Scientist: A glutamate on one helix of the target, a Cro/CI family transcriptional regulator from Gammaproteobacteria, sits among hydroxyl groups from our nanobody.

The target is: MHTLLTRFGTKSAIAAALGITPEGVSNAFRRGKVPSTWVAKLKQQGLSQSELAELPLTDEGRAIVSAFTGQL

The starting nanobody is: EVQLLESGGGEVQPGGSLRLSCAASGFTISDDIMSWYRQAPGKQREWVSVILPGGRTRYAESVKGRFTISRDNAKNTLYLQMSSLRAEDTAVYYCAKLNEDSDSADEDDNYYWGQGTLVTVKP

Predicted starting complex, target first:
Amino acid sequence: MHTLLTRFGTKSAIAAALGITPEGVSNAFRRGKVPSTWVAKLKQQGLSQSELAELPLTDEGRAIVSAFTGQL
Amino acid sequence: EVQLLESGGGEVQPGGSLRLSCAASGFTISDDIMSWYRQAPGKQREWVSVILPGGRTRYAESVKGRFTISRDNAKNTLYLQMSSLRAEDTAVYYCAKLNEDSDSADEDDNYYWGQGTLVTVKP
């Protein structure tokens, strides 16, 4: 979760950048887990492959990140 | 309205094969992240496989090399080809569409789910 605060500055900035609710951001920080719905949005915001890989992702979220690059 | 309808489940012997189908309506499956999940009795639902809009696929380690996710865009249908089936593959299998507009803390609420299809691998 620290990567997101470093990149965006505040939880409010994350919510605005990703087009999600402030409650959704607060819930992800409380759980310490990045929802699968955020992964493509964060890539579109310019997070690198290594930044995405550092996030506390779900099993599917990790698979999606690995599929942005590499083999079929 | 997004709808997902799984079919193709049944009983099979160890080492056998099945192909699951998921007929989708209300959206174009090639535009979205599509997944298969499964839930064994007494266990939490677990991710099995994903296919991205570009066609790239990924698999849970437990099924890699045995299961293949694919789609037929003309039929708007997702598939899971299962081979070398084992007793531990016994579960209800679910087709899932990631709902990119969802931001629920309950990750299950971030997907559209089908009703599930039961796969039983006989002991």
């Amino acid at each position: 979760m620290h990567t997101l605060l470093t990149r965006f500055g505040t939880k409010s900035a994350i919510a605005a950048a990703l087009g999600i609710t402030p409650e959704g951001v607060s819930n992800a920080f409380r759980r310490g887990k990045v929802p699968s719905t955020w992964v493509a949005k964060l890539k579109q915001q310019g997070l690198s492959q290594s930044e995405l890989a550092e996030l506390p992702l779900t099993d599917e979220g990790r698979a999606i990140v690995s599929a942005f690059t590499g083999q079929l | 309205e997004v709808q997902l309808l799984e079919s193709g489940g049944g009983e099979v012997q160890p080492g056998g094969s099945l192909r699951l189908s998921c007929a989708a309506s209300g959206f174009t499956i090639s535009d979205d992240i599509m997944s298969w999940y499964r839930q064994a009795p007494g266990k939490q639902r677990e991710w099995v496989s994903v296919i991205l809009p570009g066609g790239r696929t990924r698999y849970a380690e437990s099924v890699k090399g045995r299961f293949t996710i694919s789609r037929d865009n003309a039929k708007n249908t997702l598939y899971l080809q299962m081979s070398s089936l084992r007793a531990e593959d016994t579960a209800v299998y679910y087709c899932a569409k990631l709902n990119e507009d969802s931001d629920s803390a309950d990750e299950d609420d971030n997907y559209y789910w089908g009703q599930g299809t039961l796969v039983t691998v006989k002991p």

How do they meet?

Colleague: Every structure and binding outcome here comes from computational prediction, not from measurement. With each chain numbered sequentially, that glutamate is target E60, and it hydrogen-bonds to binder S35, Y37 and Y111. The binder's CDR2 loop covers the end of that helix around target A67, while CDR3 reaches target T21, R31, T37 and K41.

Scientist: Choose one label for binder mutations I33→F + R56→Y: beneficial, detrimental or neutral.

Colleague: Detrimental, by prediction, so the starting design stays. F33 rests against target I64, as isoleucine does. In CDR2, R56 hydrogen-bonds to the backbone of target A67 and G70, whereas Y56 only lies against target G70 and Q71. Losing those bonds may matter, but either mutation could be responsible.

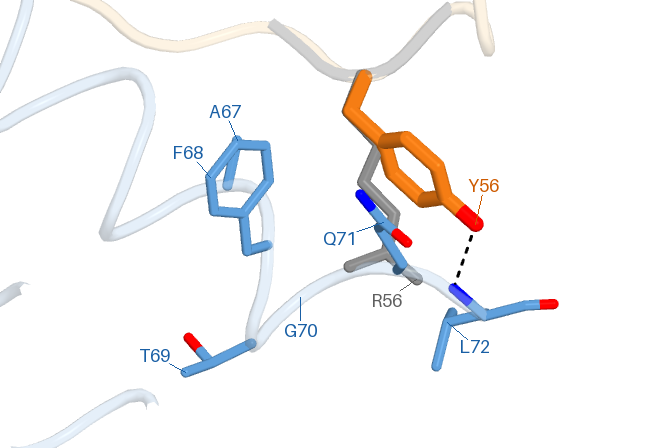
R56→Y beside target A67 through L72, with the old side chain gray, the new one orange and target residues blue. These views use one predicted model apiece and draw its polar contacts as dashes; the text goes by what most predictions agree on, which may be fewer bonds.

Scientist: True or false: N99→D would boost affinity for the target.

Colleague: False; predicted affinity stays level, and the mutation isn't kept. This CDR3 residue only grazes target T37 as either amide or acid, so the added charge has no evident partner.

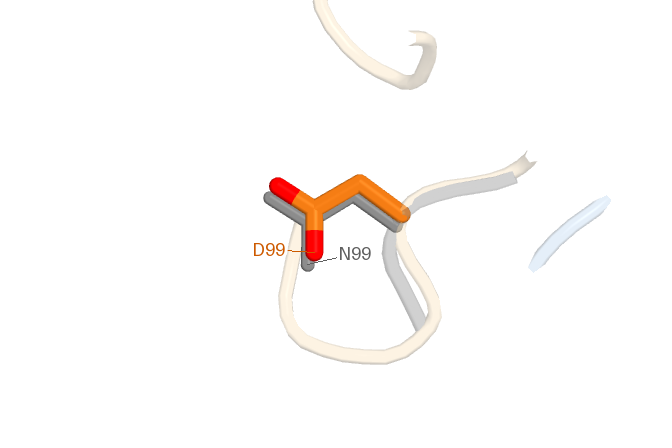
N99→D, with no target residue near enough to draw.

Scientist: Quick question: does V50→H + R58→I + Y111→R make it bind better?

Colleague: No, it's predicted to bind far worse, and the variant can't be placed reliably on the target. In the starting design, V50 touches target E60, Y111 hydrogen-bonds to target S36 and E60, and R58 bonds to target S66 and Q71. Disturbing both patches at once may be too much.

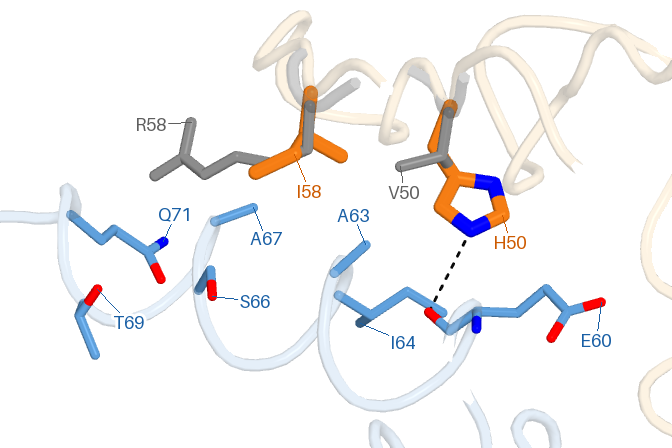
R58→I + V50→H near target E60, A63, S66 and A67.

Scientist: Classify E100→L + A105→D + Y111→H as affinity-enhancing, affinity-reducing or neutral.

Colleague: Affinity-enhancing in the prediction, making this the best design so far. All three lie in CDR3. A105 bonds to target R31 through its backbone, whereas D105 forms a salt bridge with that arginine. L100 keeps the backbone bond to target K41 and adds packing against target T37. H111 retains the bond to target E60 but loses the one to target S36. The charge pair is an appealing explanation, though its contribution isn't isolated.

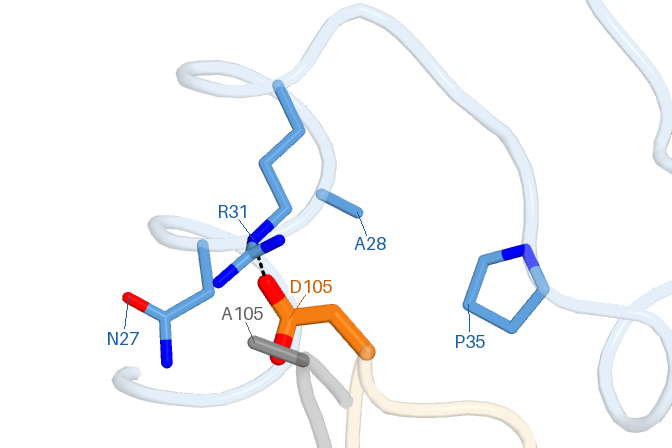
A105→D among target N27, A28, R31 and P35.

Scientist: Building on that, how does binding shift, if at all, with S35→R + R58→P + N110→L?

Colleague: Predicted binding shifts sharply downward, with no dependable arrangement of the complex. Beforehand, S35 bonds to target E60, R58 bonds to target S66, and N110 rests on target T37. Arginine may be too long for the serine's space despite its complementary charge, and proline could distort the binder's strand.

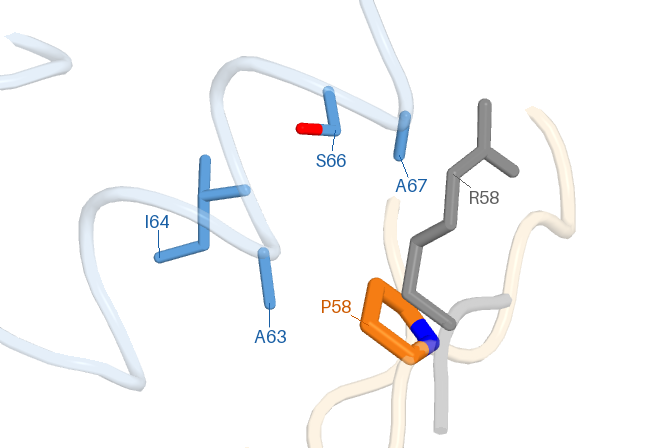
R58→P beside target A63, I64, S66 and A67.

Scientist: Could S35→Y alone strengthen binding?

Colleague: No, it's expected to weaken binding greatly, and no trustworthy pose emerges. S35, in CDR1, offers target E60 a hydroxyl on a very short side chain. Tyrosine has a hydroxyl too, but at the far end of a large ring, so I infer that there's little room here.

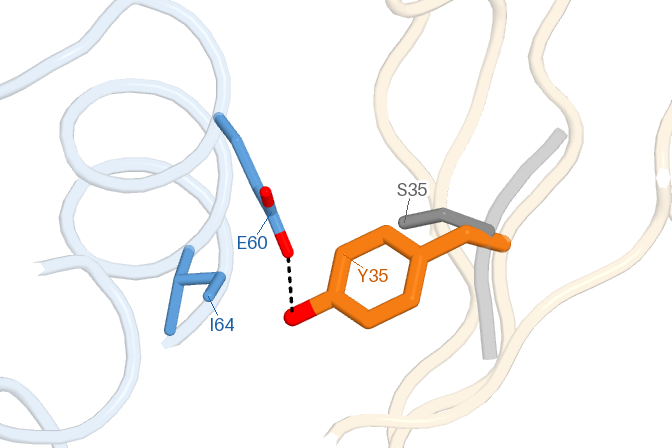
S35→Y next to target E60 and I64.

Scientist: Which label fits R56→G + L98→N + D103→F: beneficial, detrimental or neutral?

Colleague: Detrimental, as modelled. G56 gives up the packing against target A67 and G70. In CDR3, N98 keeps leucine's contact with target T37 but loses target S36, while F103 replaces aspartate's hydrogen bond to target T21 with one between backbones. The lost packing may outweigh gains elsewhere, such as a bond from binder D105 to target N27.

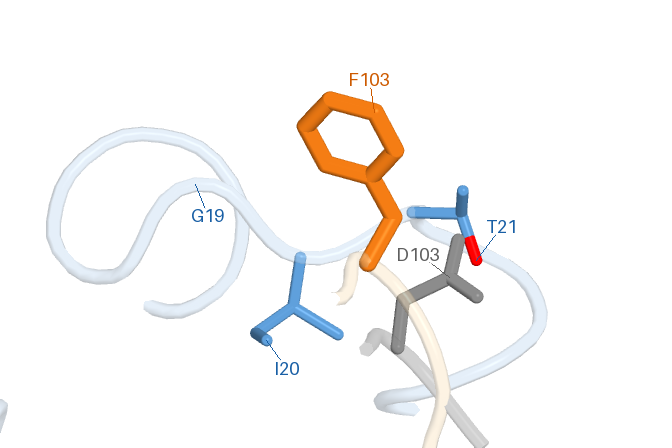
D103→F beside target G19, I20 and T21.

Scientist: True or false: L52→R + R56→I + S104→H would raise affinity.

Colleague: False; computed affinity falls a long way. R52 still lies against target A67 and F68, but brings a charge to a nonpolar patch that presumably suits leucine better. I56 keeps target A67 and loses target G70, and H104 trades a faint contact with target P35 for one with W38. Those modest contact changes don't explain so large a drop.

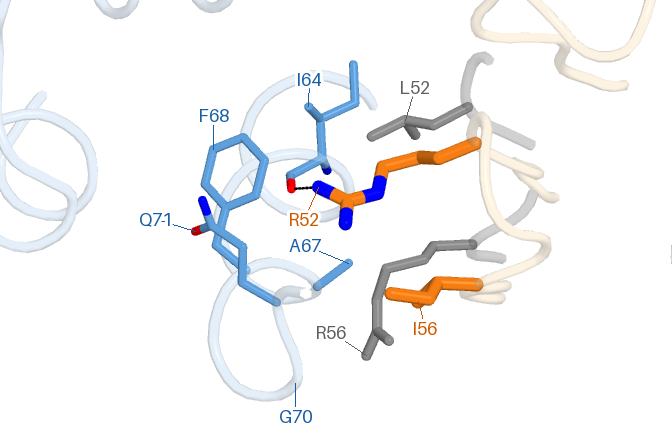
L52→R + R56→I near target I64, A67, F68 and G70.

Scientist: Does G54→S + R58→E + D103→T make it bind better?

Colleague: No, predicted binding stays about the same, so none is carried forward. S54 brushes target Q71 and L72, where glycine has no lasting contact. E58 stays against the helix but lacks arginine's hydrogen bonds to target S66. T103 bonds to target T21 through its own backbone, giving up aspartate's packing. The mutations could each be neutral, or gains and losses could cancel.

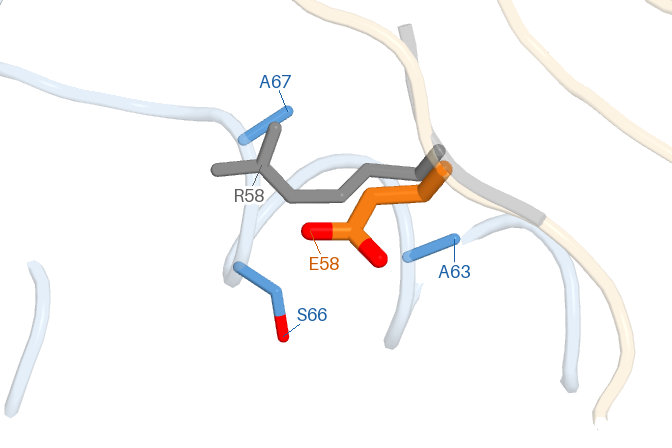
R58→E facing target A63, S66 and A67.

Scientist: Would you class L52→R + S102→A as affinity-enhancing, affinity-reducing or neutral?

Colleague: Affinity-reducing, according to the prediction. Binder position 102 has only glancing contacts before and after, and R52 again takes leucine's place against target A67 and F68. Both variants containing R52 lose ground, which suggests a cost for partly burying its charge, though neither isolates it.

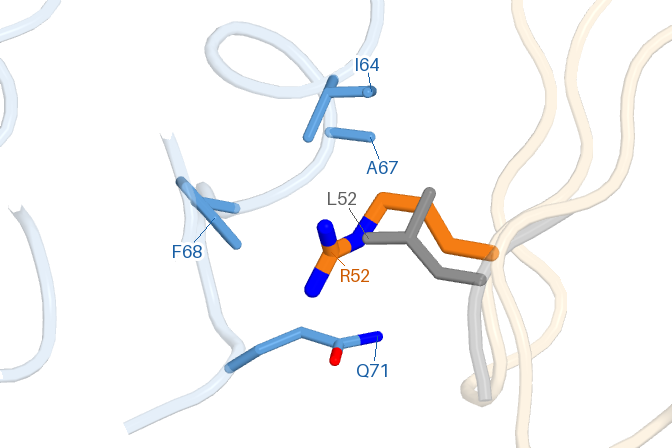
L52→R beside target I64, A67, F68 and Q71.

Scientist: Can you tell me how binding shifts with D103→T by itself?

Colleague: It shifts upward in the prediction, and this becomes the best design so far. D103 packs against target I20 and T21 and bonds to the latter; T103 instead pairs its backbone with that of target T21. Nearby, binder S102 gains a backbone bond to target K41, and binder D105 gains packing against target G24 and a bond to N27. Threonine may let the whole loop settle better. It also hints that G54→S + R58→E offsets a benefit in the earlier combination.

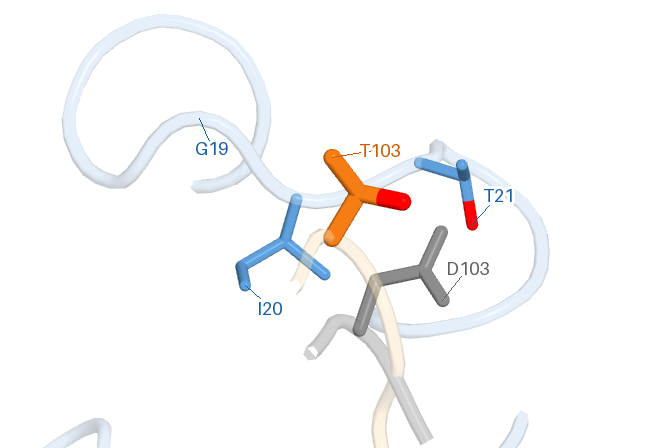
D103→T alongside target G19, I20 and T21.

Scientist: Could L100→T + S104→Y boost binding?

Colleague: No, it's predicted to reduce binding. L100 lies against target T37 and A40 and makes a backbone bond to target K41, whereas T100 merely skims that lysine. Y104, like the serine it replaces, hardly reaches the target. The loop may lose support, through either mutation or both.

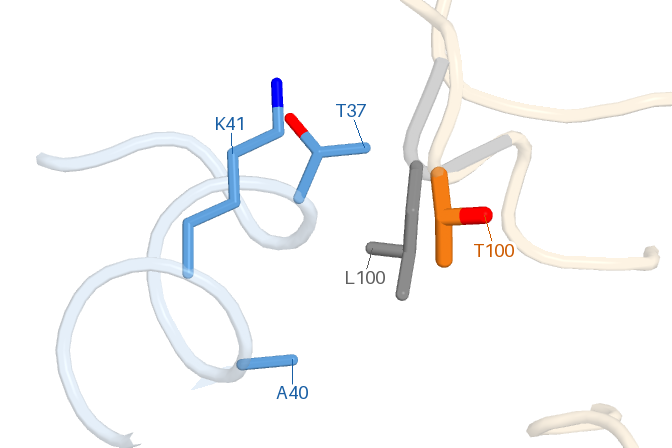
L100→T near target T37, A40 and K41.

Scientist: Pick a label for R56→L + R58→H: beneficial, detrimental or neutral.

Colleague: Strongly detrimental, as computed. L56 keeps the contact with target A67 and adds target Q71. H58 remains on the helix, but exchanges arginine's bonds to the side chain and backbone of target S66 for a bond to the backbone of target A67. Histidine may be too short to reproduce arginine's hold.

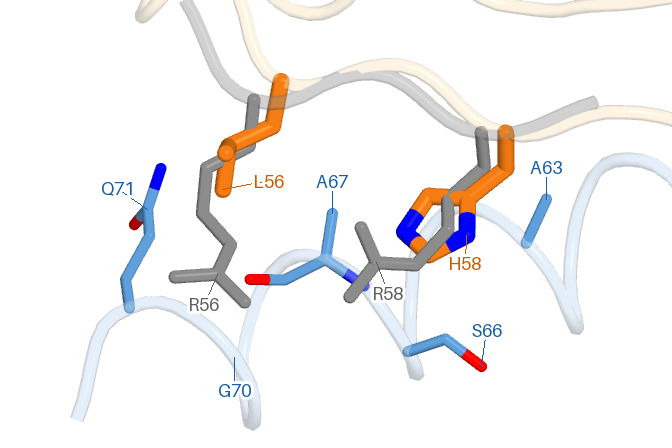
R58→H + R56→L beside target A63, S66, A67 and Q71.

Scientist: True or false: S35→N + R58→H would improve affinity.

Colleague: False; modelled affinity goes down. N35 preserves serine's hydrogen bond to target E60 and also presses against it, while binder Y37 loses its packing there and binder L52 loses target F68. H58 again lacks the bonds to target S66. Crowding around the glutamate and those missing bonds are both plausible causes.

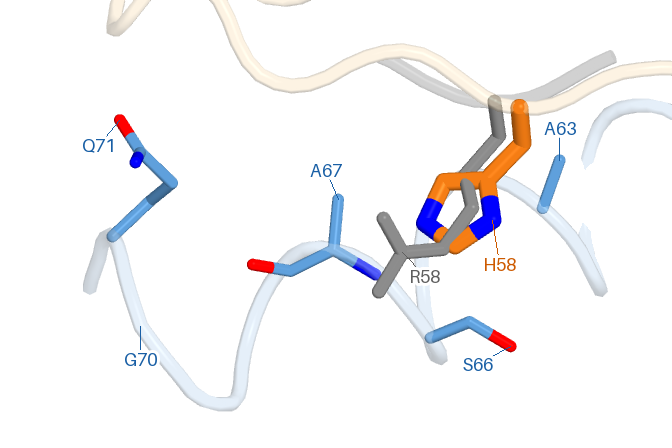
R58→H near target A63, S66, A67, G70 and Q71.

Scientist: Quick one: does R56→L alone make it bind better?

Colleague: No, it's predicted to bind worse. R56 here rests on target A67, and leucine adds target G70 and Q71, so lost packing isn't the explanation. Perhaps a greasy side chain suits the exposed backbone at this helix end poorly. The drop is smaller than with R56→L + R58→H, implying that H58 does harm in that pair.

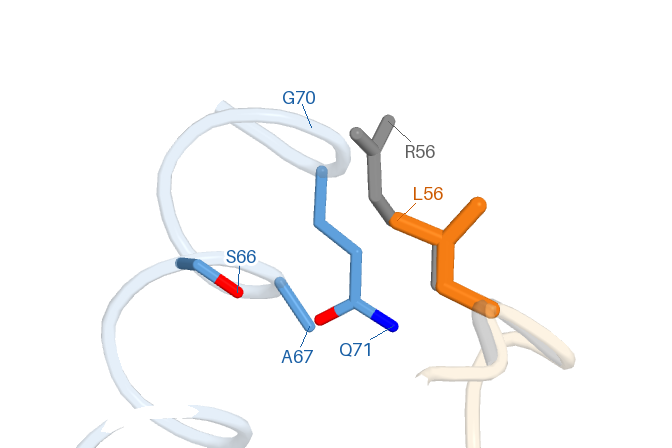
R56→L beside target S66, A67, G70 and Q71.

Scientist: Classify the reversion L100→E: affinity-enhancing, affinity-reducing or neutral?

Colleague: Neutral in the prediction, so L100 stays. Glutamate loses the packing against target T37 and A40 but keeps the backbone bond to target K41, which the T100 variant lacks. That bond may matter more than leucine's packing. It also suggests that the earlier gain from E100→L + A105→D + Y111→H owes more to the other two mutations.

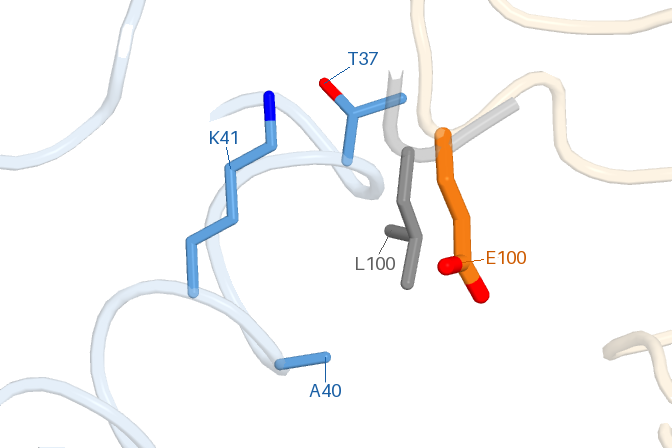
L100→E next to target T37, A40 and K41.

Scientist: How does binding shift, if at all, with N99→D + D109→L?

Colleague: Predicted binding shifts upward, and both join the best design so far. Binder position 99 still only grazes target T37, and position 109 has no persistent contact either way. The gains lie elsewhere: binder N110 bonds to target T37, binder L98 meets target E60, and binder R56 meets target G70. An indirect effect on CDR3's shape is plausible. N99→D alone is neutral in the starting design, which points to D109→L or the combination.

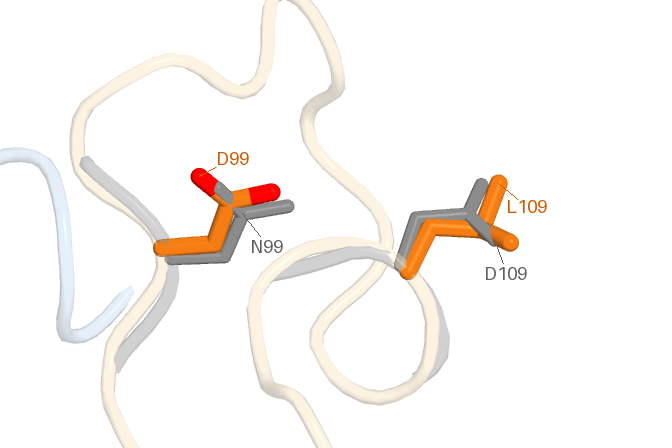
N99→D + D109→L, with no target residue close enough to show.

Scientist: Could R56→S strengthen binding?

Colleague: No, binding is expected to stay level, and R56 remains. In this design, arginine bonds to the backbone of target A67 and F68 and lies against target A67 and G70, while serine scarcely reaches target A67. The contacts don't explain that tolerance. Given the leucine result, staying polar may matter more here than making those bonds.

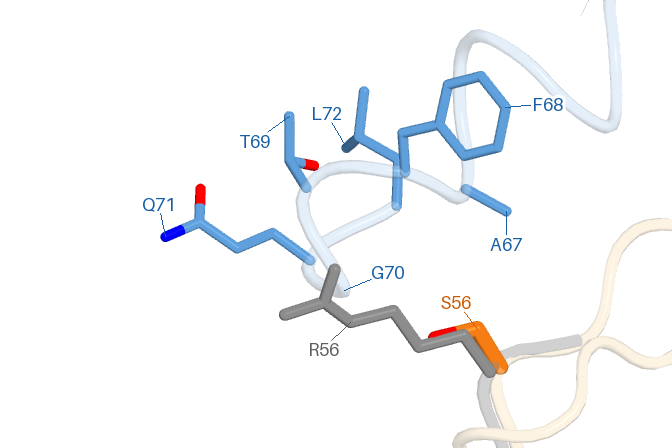
R56→S alongside target A67 through L72.

Scientist: Which design comes out best overall?

Colleague: The one carrying N99→D + E100→L + D103→T + A105→D + D109→L + Y111→H. It's predicted to bind far better than the start, with a confidently modelled interface.

Its sequence is: EVQLLESGGGEVQPGGSLRLSCAASGFTISDDIMSWYRQAPGKQREWVSVILPGGRTRYAESVKGRFTISRDNAKNTLYLQMSSLRAEDTAVYYCAKLDLDSTSDDEDLNHYWGQGTLVTVKP

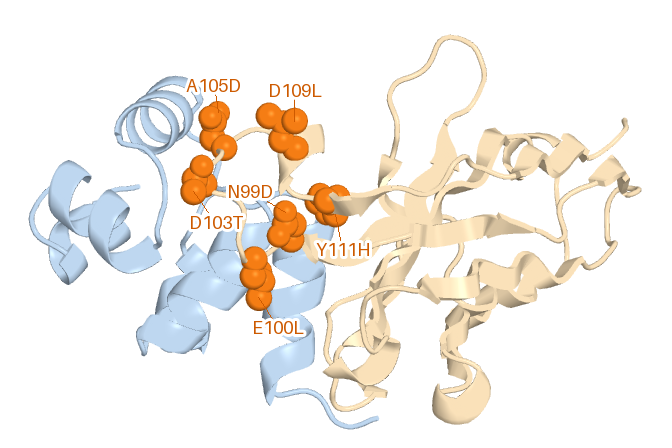
The whole final complex, with the target pale blue, the binder pale orange and side chains that differ from the start as orange spheres.

Scientist: So what does this target want from a binder?

Colleague: The predictions favor hydrogen-bond donors around target E60: a small serine at binder position 35, with Y37 and H111 beside it. Along that helix, binder W47, I33 and L52 supply nonpolar packing against target A63, I64, A67 and F68. Binder position 58 does best with arginine, a long donor that reaches target S66, while position 56 accepts arginine or serine.

In CDR3, they favor threonine at 103, its backbone paired with target T21. The best design also sets an aspartate at 105 against target R31, and polar E107 and N110 against target S36 and T37, though their individual contributions are untested. Binder position 100 takes leucine or glutamate, both preserving the backbone bond to target K41. D99 with L109 appears to help from outside the interface.

The predictions argue against bulk at binder position 35, leucine at 56 and histidine at 58. Less certainly, since the evidence comes only from combined mutations, they also disfavor other large hydrophobic residues at 56 and arginine at 52.